Engineer: The target is DNA-binding protein HU-beta from Desulfovibrionales.

Target sequence: MCALAKIITTPREEDVTVTKAELVERIAEKANLTKANAERSLNAFLESVQDVLVAEGKLTLTGFGTFVVEERKERLGRNPQSGDPIIIPETKVVKFRPGKLLKEAVK

Starting binder: MSEEEALRLIEAAGERYVATLLEIARNNPGTEEGRRRREAATIAFLYRVMNIIDESLASRGLPPPEHYPFF

In silico complex, binder last:
């Protein structure tokens, strides 16, 4: 039932799991690739995305969007309740900015 | 769901995805578990984006798109 229900009537919630094989098939179709080449490309992307974000702090996929990691250095702040100075530790701030094609897809 | 709300949800999903990738890099660099977690996170992120698009269009009486803007 689950596989057929996924094909015929797909739930819209977290109960639905998109398999890697289904994602590979969609990539192959969109990119006009064989499924084998699409899988190889997906695997390379998965390895590269983490490496690029860790090393560069930014990855732009034209049309889709931009992944951003901004590093905030340790700095002085204020306790909003007491007003006392406090030390704000080093943090990373993450952002994603949708690109043009993604914005058009929700119009 | 309005266009503005859909974009806000997509932004939040992308932020969560980036945060997850950073956590994996910190906790499971170069391991098979890390690879599986990156794969699952990427699939979940892309699926979340598709659902948001579908819900936004459905709220305006439109069918799901033929093509999603994936890389």
């Amino acid at each position: 039932m689950c596989a057929l229900a996924k094909i015929i009537t797909t739930p819209r919630e977290e109960d639905v799991t998109v398999t890697k094989a289904e994602l590979v098939e969609r990539i192959a179709e969109k990119a006009n690739l064989t499924k084998a080449n699409a899988e190889r490309s997906l695997n390379a992307f998965l390895e590269s995305v983490q490496d690029v974000l860790v090393a560069e702090g930014k990855l732009t996929l034209t049309g889709f969007g931009t992944f951003v990691v901004e590093e905030r250095k340790e700095r002085l702040g204020r306790n909003p309740q007491s007003g006392d100075p406090i030390i704000i530790p080093e943090t990373k701030v993450v952002k994603f900015r949708p690109g043009k094609l993604l914005k058009e897809a929700v119009k | 769901m309005s266009e503005e709300e859909a974009l806000r949800l997509i932004e939040a999903a992308g932020e969560r995805y980036v945060a997850t990738l950073l956590e994996i890099a910190r906790n499971n660099p170069g391991t098979e578990e890390g690879r599986r977690r990156r794969e699952a996170a990427t699939i979940a992120f892309l699926y979340r984006v598709m659902n948001i698009i579908d819900e936004s269009l459905a709220s305006r009486g439109l069918p799901p798109p033929e093509h999603y803007p994936f890389f």

All structures and binding effects here are computed, not measured. What does T42A do to the binder?

Analyst: It comes out far ahead in the prediction and becomes the best design so far. T42, in the binder's second helix, lies against the target's F45 and L46, and alanine keeps only L46. Threonine's branch and hydroxyl may fit poorly against this greasy surface.

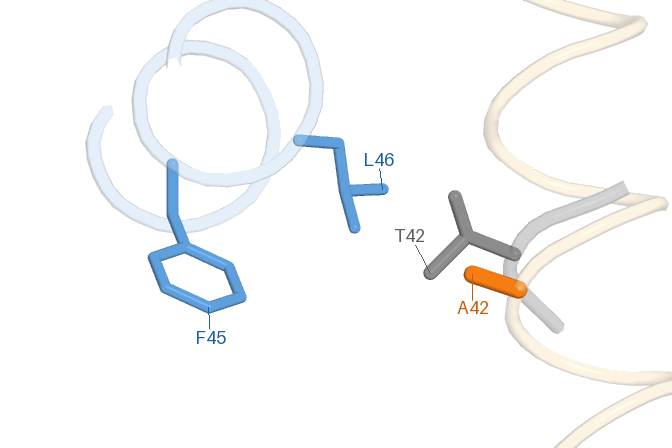
T42A beside the target's F45 and L46, with the old side chain gray, the new one orange and target residues blue. Dashes in these pictures mark polar contacts in a single prediction; the discussion ignores those that don't recur across predictions.

Engineer: What about L22K+Y68M+F70R on top of that?

Analyst: This mutant ranks far worse and is dropped. L22 in the first helix touches the target's V69, F70 in the tail touches its F64, and Y68 has no steady partner. After the swaps, the binder has no reliable placement. Putting charges at hydrophobic contacts is a plausible cause, but no swap is isolated.

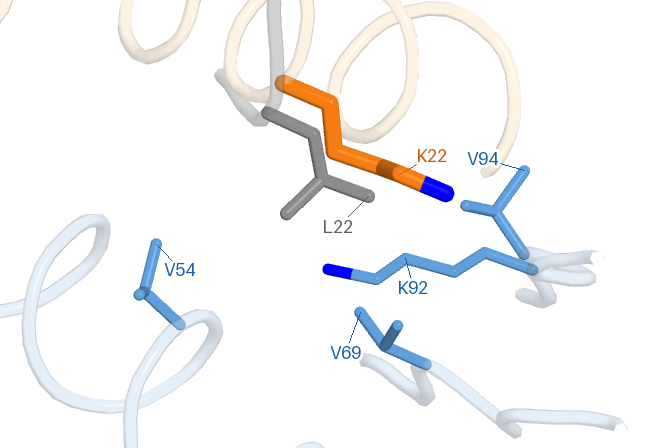
L22K, laid onto the earlier design's pose, near the target's V54, V69, K92 and V94.

Engineer: And L22M alone?

Analyst: It ranks about the same, so leucine stays. Methionine keeps the target's V69 and also reaches L53 and V54. Either hydrophobic side chain seems to suit this patch.

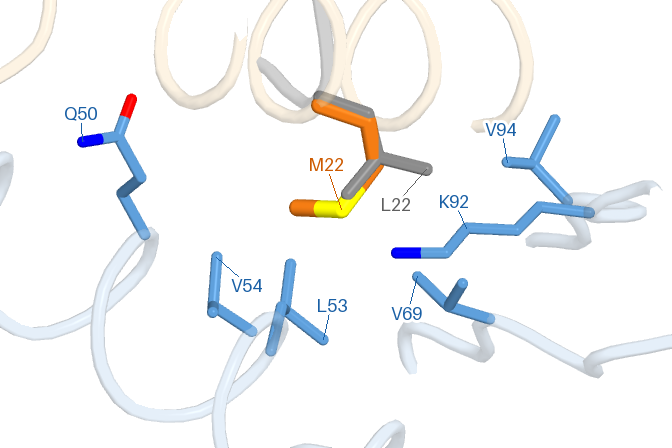
L22M with the target's L53, V54 and V69.

Engineer: How does A25V fare?

Analyst: It is expected to hurt badly and is discarded. A25, in the first helix, rests against the target's Q50. Valine meets the target's V54 instead, and the pose shifts. There may be too little room for a branched side chain.

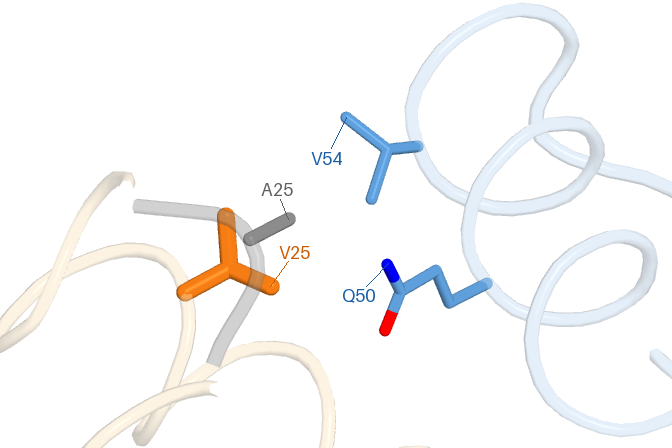
A25V near the target's Q50 and V54.

Engineer: What happens with A19K?

Analyst: The prediction is level, so it isn't kept. Alanine in the first helix only grazes the target's V94, while the longer lysine lies against it, to no evident benefit.

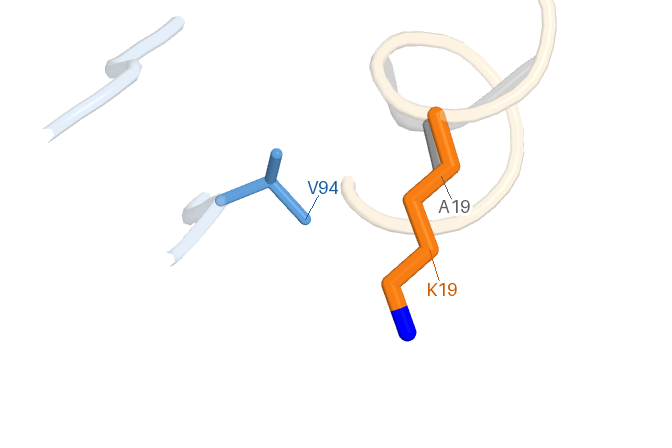
A19K beside the target's V94.

Engineer: What about L22F+A25S+Y47Q?

Analyst: That falls far behind in the prediction and is set aside. F22 adds the target's V54 to V69, while S25 loses steady contact with its Q50. In the second helix, Y47 touches and hydrogen-bonds to the target's T19, whereas glutamine touches its V18 and bonds to that backbone. The pose shifts, and the blame can't be assigned to one swap.

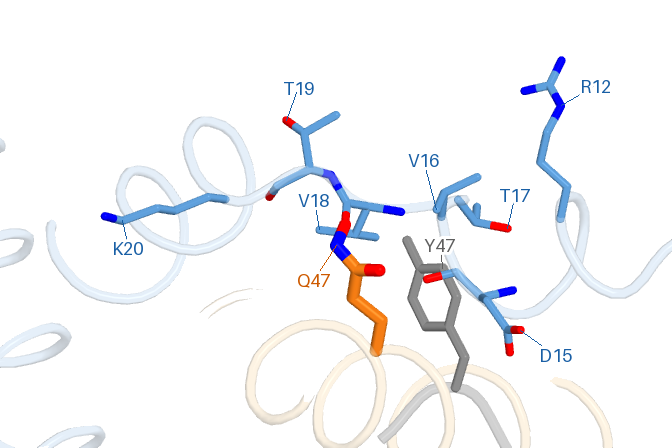
Y47Q near the target's V16, T17, V18 and T19.

Engineer: And R26E+D54N+L57R?

Analyst: It is superior by the score and becomes the best design so far. Binder positions 26 and 54 have no steady partner before or after. L57, in the second helix, brushes the target's A105 and K107, and arginine brushes only A105. The binder's S56 gains contact with the target's V106, but the contacts don't really explain the gain or credit any one swap.

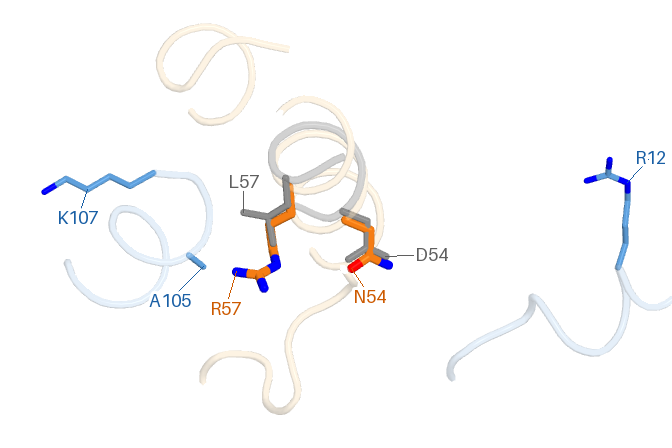
D54N and L57R with the target's R12, A105 and K107.

Engineer: What does P69R do in the tail?

Analyst: Its rank hardly moves, and proline stays. P69 nestles against the target's L101, L102 and A105, while arginine only skims L101. The binder's F70 gains a backbone hydrogen bond with the target's F64, which may offset the loss.

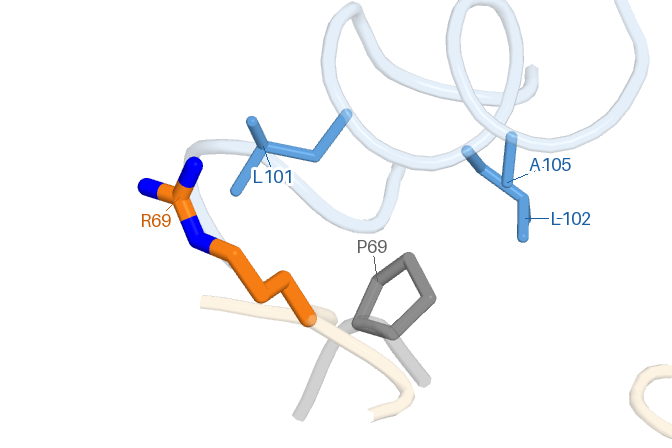
P69R near the target's L101, L102 and A105.

Engineer: How about Y47M?

Analyst: It ranks better and is now the best design so far. In the preceding design, tyrosine only grazes the target's loop from V16 to T19. Methionine settles against T17 and V18, and the binder's N51 now touches the target's D15 and V16, hydrogen-bonding to the V16 backbone. A flexible, nonpolar side chain may let this loop lie closer.

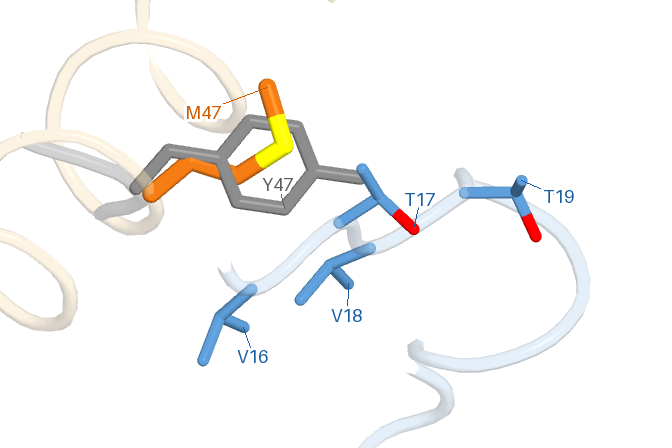
Y47M against the target's V16, T17, V18 and T19.

Engineer: Back in the first helix, what about E11I?

Analyst: It ties in the prediction and isn't adopted. Glutamate and isoleucine both lean on the target's P98, so extra hydrophobicity seems to add little.

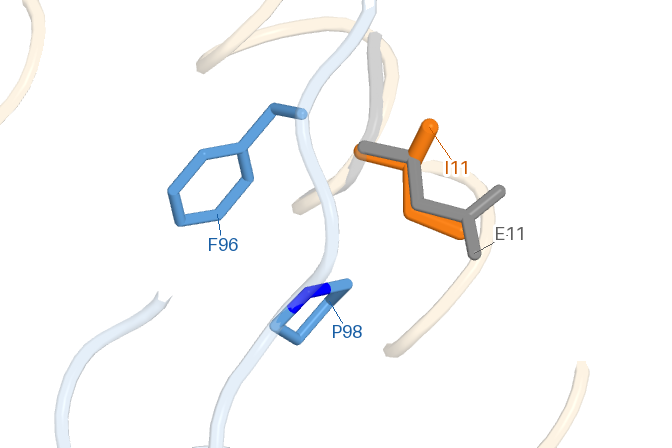
E11I near the target's F96 and P98.

Engineer: And E15R?

Analyst: It is expected neither to help nor to hurt, so glutamate remains. Both side chains lie along the target's strand at V94 and K95. Despite that lysine, charge appears unimportant here.

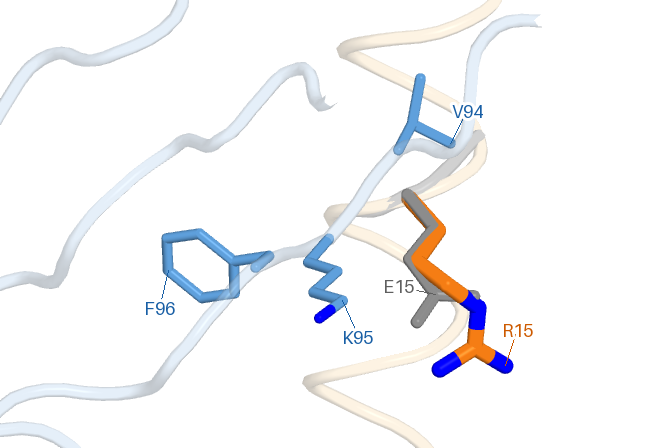
E15R beside the target's V94, K95 and F96.

Engineer: What about E15M?

Analyst: It is equivalent by the score and isn't kept. Methionine also meets the target's V94 and K95. Long side chains seem to serve whether negative, positive or neutral.

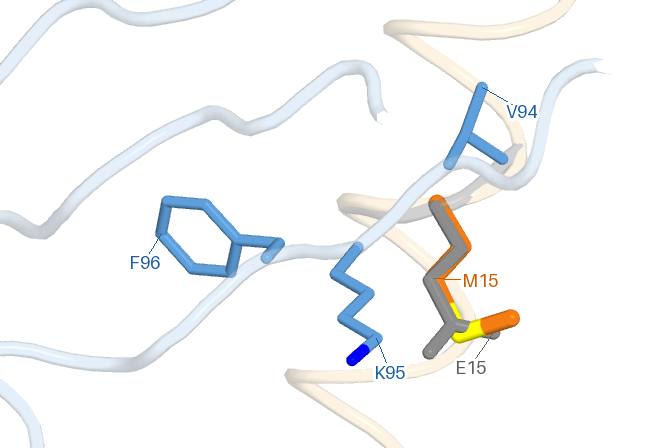
E15M with the target's V94, K95 and F96.

Engineer: What does E3S do?

Analyst: It ranks about the same, so E3 stays. Near the start of the first helix, glutamate touches the target's last residue, K107, and serine touches V106 instead. This edge looks tolerant.

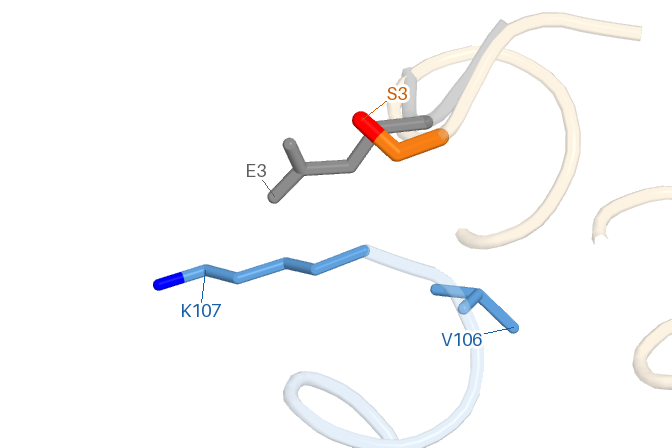
E3S near the target's V106 and K107.

Engineer: And P69R, now with M47 present?

Analyst: The prediction is again level, and proline is retained. Its contact with the target's L101 fades to a graze, while the binder's F70 again gains the backbone bond to the target's F64. The binder's F71 loses the target's L23 and R26, so the tail seems to trade contacts.

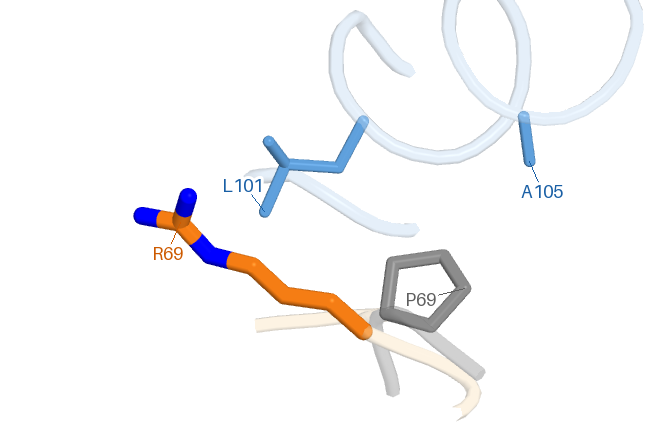
P69R beside the target's L101 and A105.

Engineer: What about L46I+N54T+R60K in the second helix?

Analyst: Together they leave the rank much as it is, and none is kept. Position 46 trades a light touch on the target's V18 for one on L23, and position 54 still skims its V16. R60 hydrogen-bonds to the backbone of the target's K107. Lysine preserves that bond and adds the V106 backbone, without apparent gain.

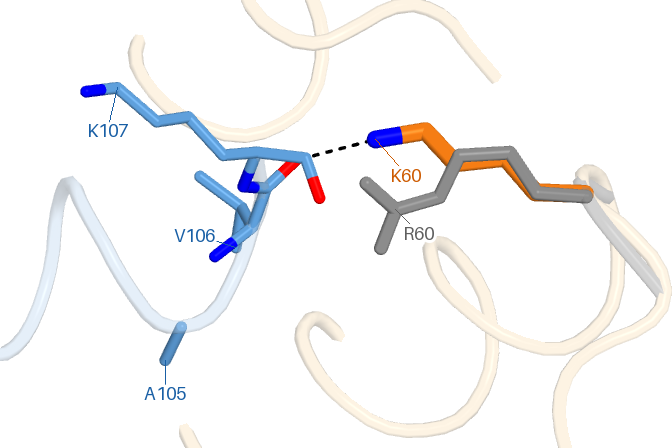
R60K near the target's A105, V106 and K107.

Engineer: And R60T?

Analyst: It makes no clear difference to the prediction, so arginine stays. The short threonine loses the bond to the target's K107 and has no steady partner, suggesting that bond is dispensable.

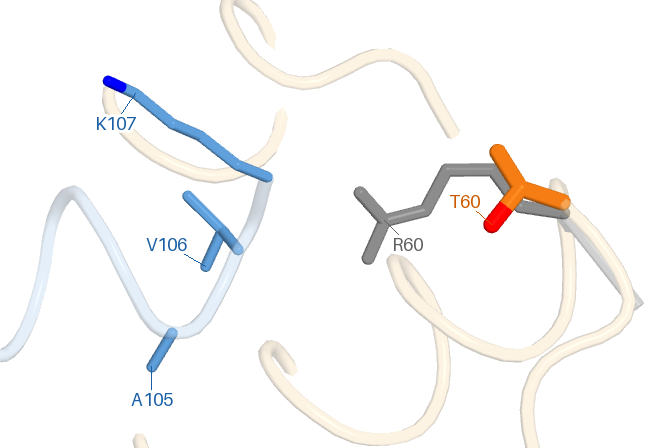
R60T with the target's A105, V106 and K107.

Engineer: How does I53V fare?

Analyst: It comes out even and isn't carried forward. Both side chains touch the target's A105. The binder's I10 and V49 gain contact with the target's L102, perhaps compensating for the smaller residue.

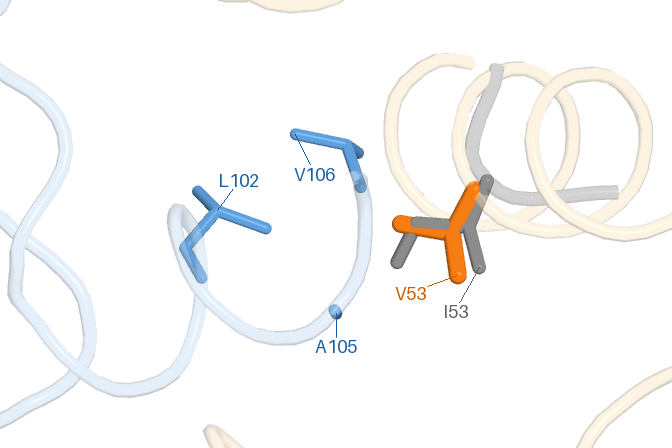
I53V near the target's L102, A105 and V106.

Engineer: What about E39A+R57M+R60N?

Analyst: It is far inferior by the score and is dropped. The binder's E39, in the second helix, forms a salt bridge with the target's K20, and alanine keeps only a nonpolar contact. Position 57 still brushes the target's A105, and N60 loses the bond to K107. The binder's M47 and N51 also lose contacts with the target's loop. Since R60T is tolerated, the salt bridge is the likeliest suspect, though E39A isn't tested alone.

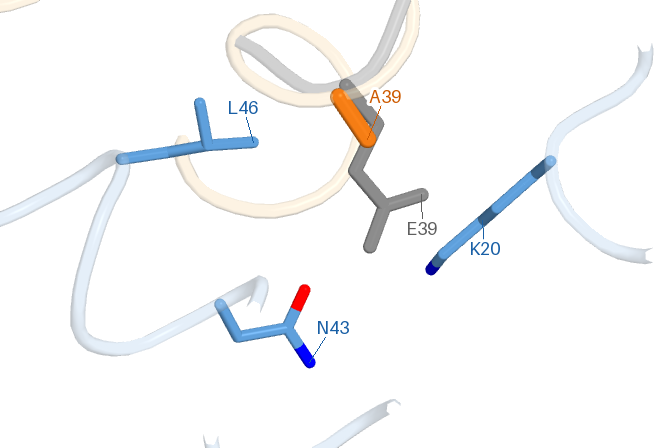
E39A near the target's K20, N43 and L46.

Engineer: And R38T?

Analyst: It ranks about the same, and arginine remains. R38, in the second helix, spans the target's L46, E47 and Q50. Threonine keeps only L46, so the longer reach seems optional.

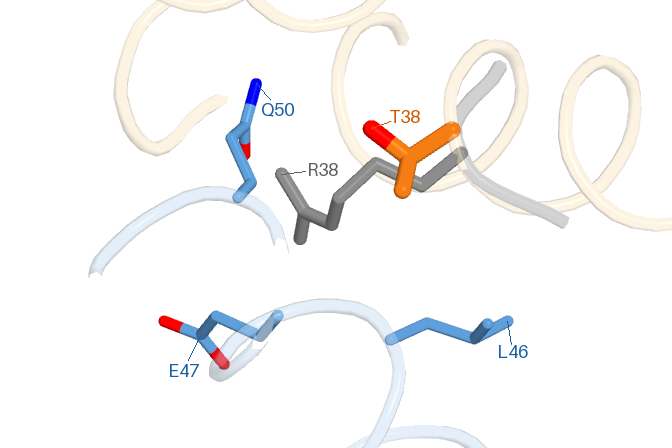
R38T beside the target's L46, E47 and Q50.

Engineer: Which design is best overall?

Analyst: The one carrying R26E+T42A+Y47M+D54N+L57R. It ranks far better than the start, and its predicted interface is confident.

Its sequence: MSEEEALRLIEAAGERYVATLLEIAENNPGTEEGRRRREAAAIAFLMRVMNIINESRASRGLPPPEHYPFF

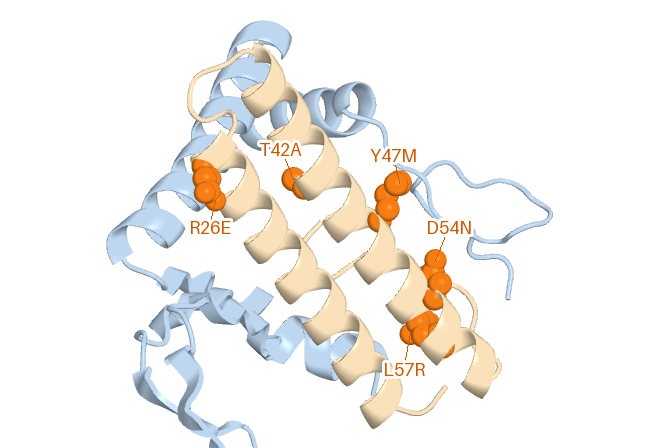
The whole final complex, with the target pale blue, the binder pale orange and side chains that differ from the start as orange spheres.

Engineer: What does this target want from a binder?

Analyst: The predictions favor broad hydrophobic cover. The binder's L7, I10, Y17, V18, F45 and F70 lie on a target surface that includes L53, F64, F67, V94, F96, P98 and L102, though none is swapped alone.

The clearest preferences are for small alanines at binder position 42, against the target's L46, and at 25, against its Q50. Methionine is favored over tyrosine at 47, where it and N51 engage the target's loop from D15 to V18. Leucine or methionine suits 22, and glutamate at 39 looks worth keeping opposite the target's K20. Binder positions 3, 11, 15, 19, 38, 53, 60 and 69 accept the single swaps tried without gaining.

The predictions argue against branched side chains at 25 and 42. Less certainly, because those swaps come in groups, they argue against charges at 22 and 70 and against giving up the salt bridge to the target's K20.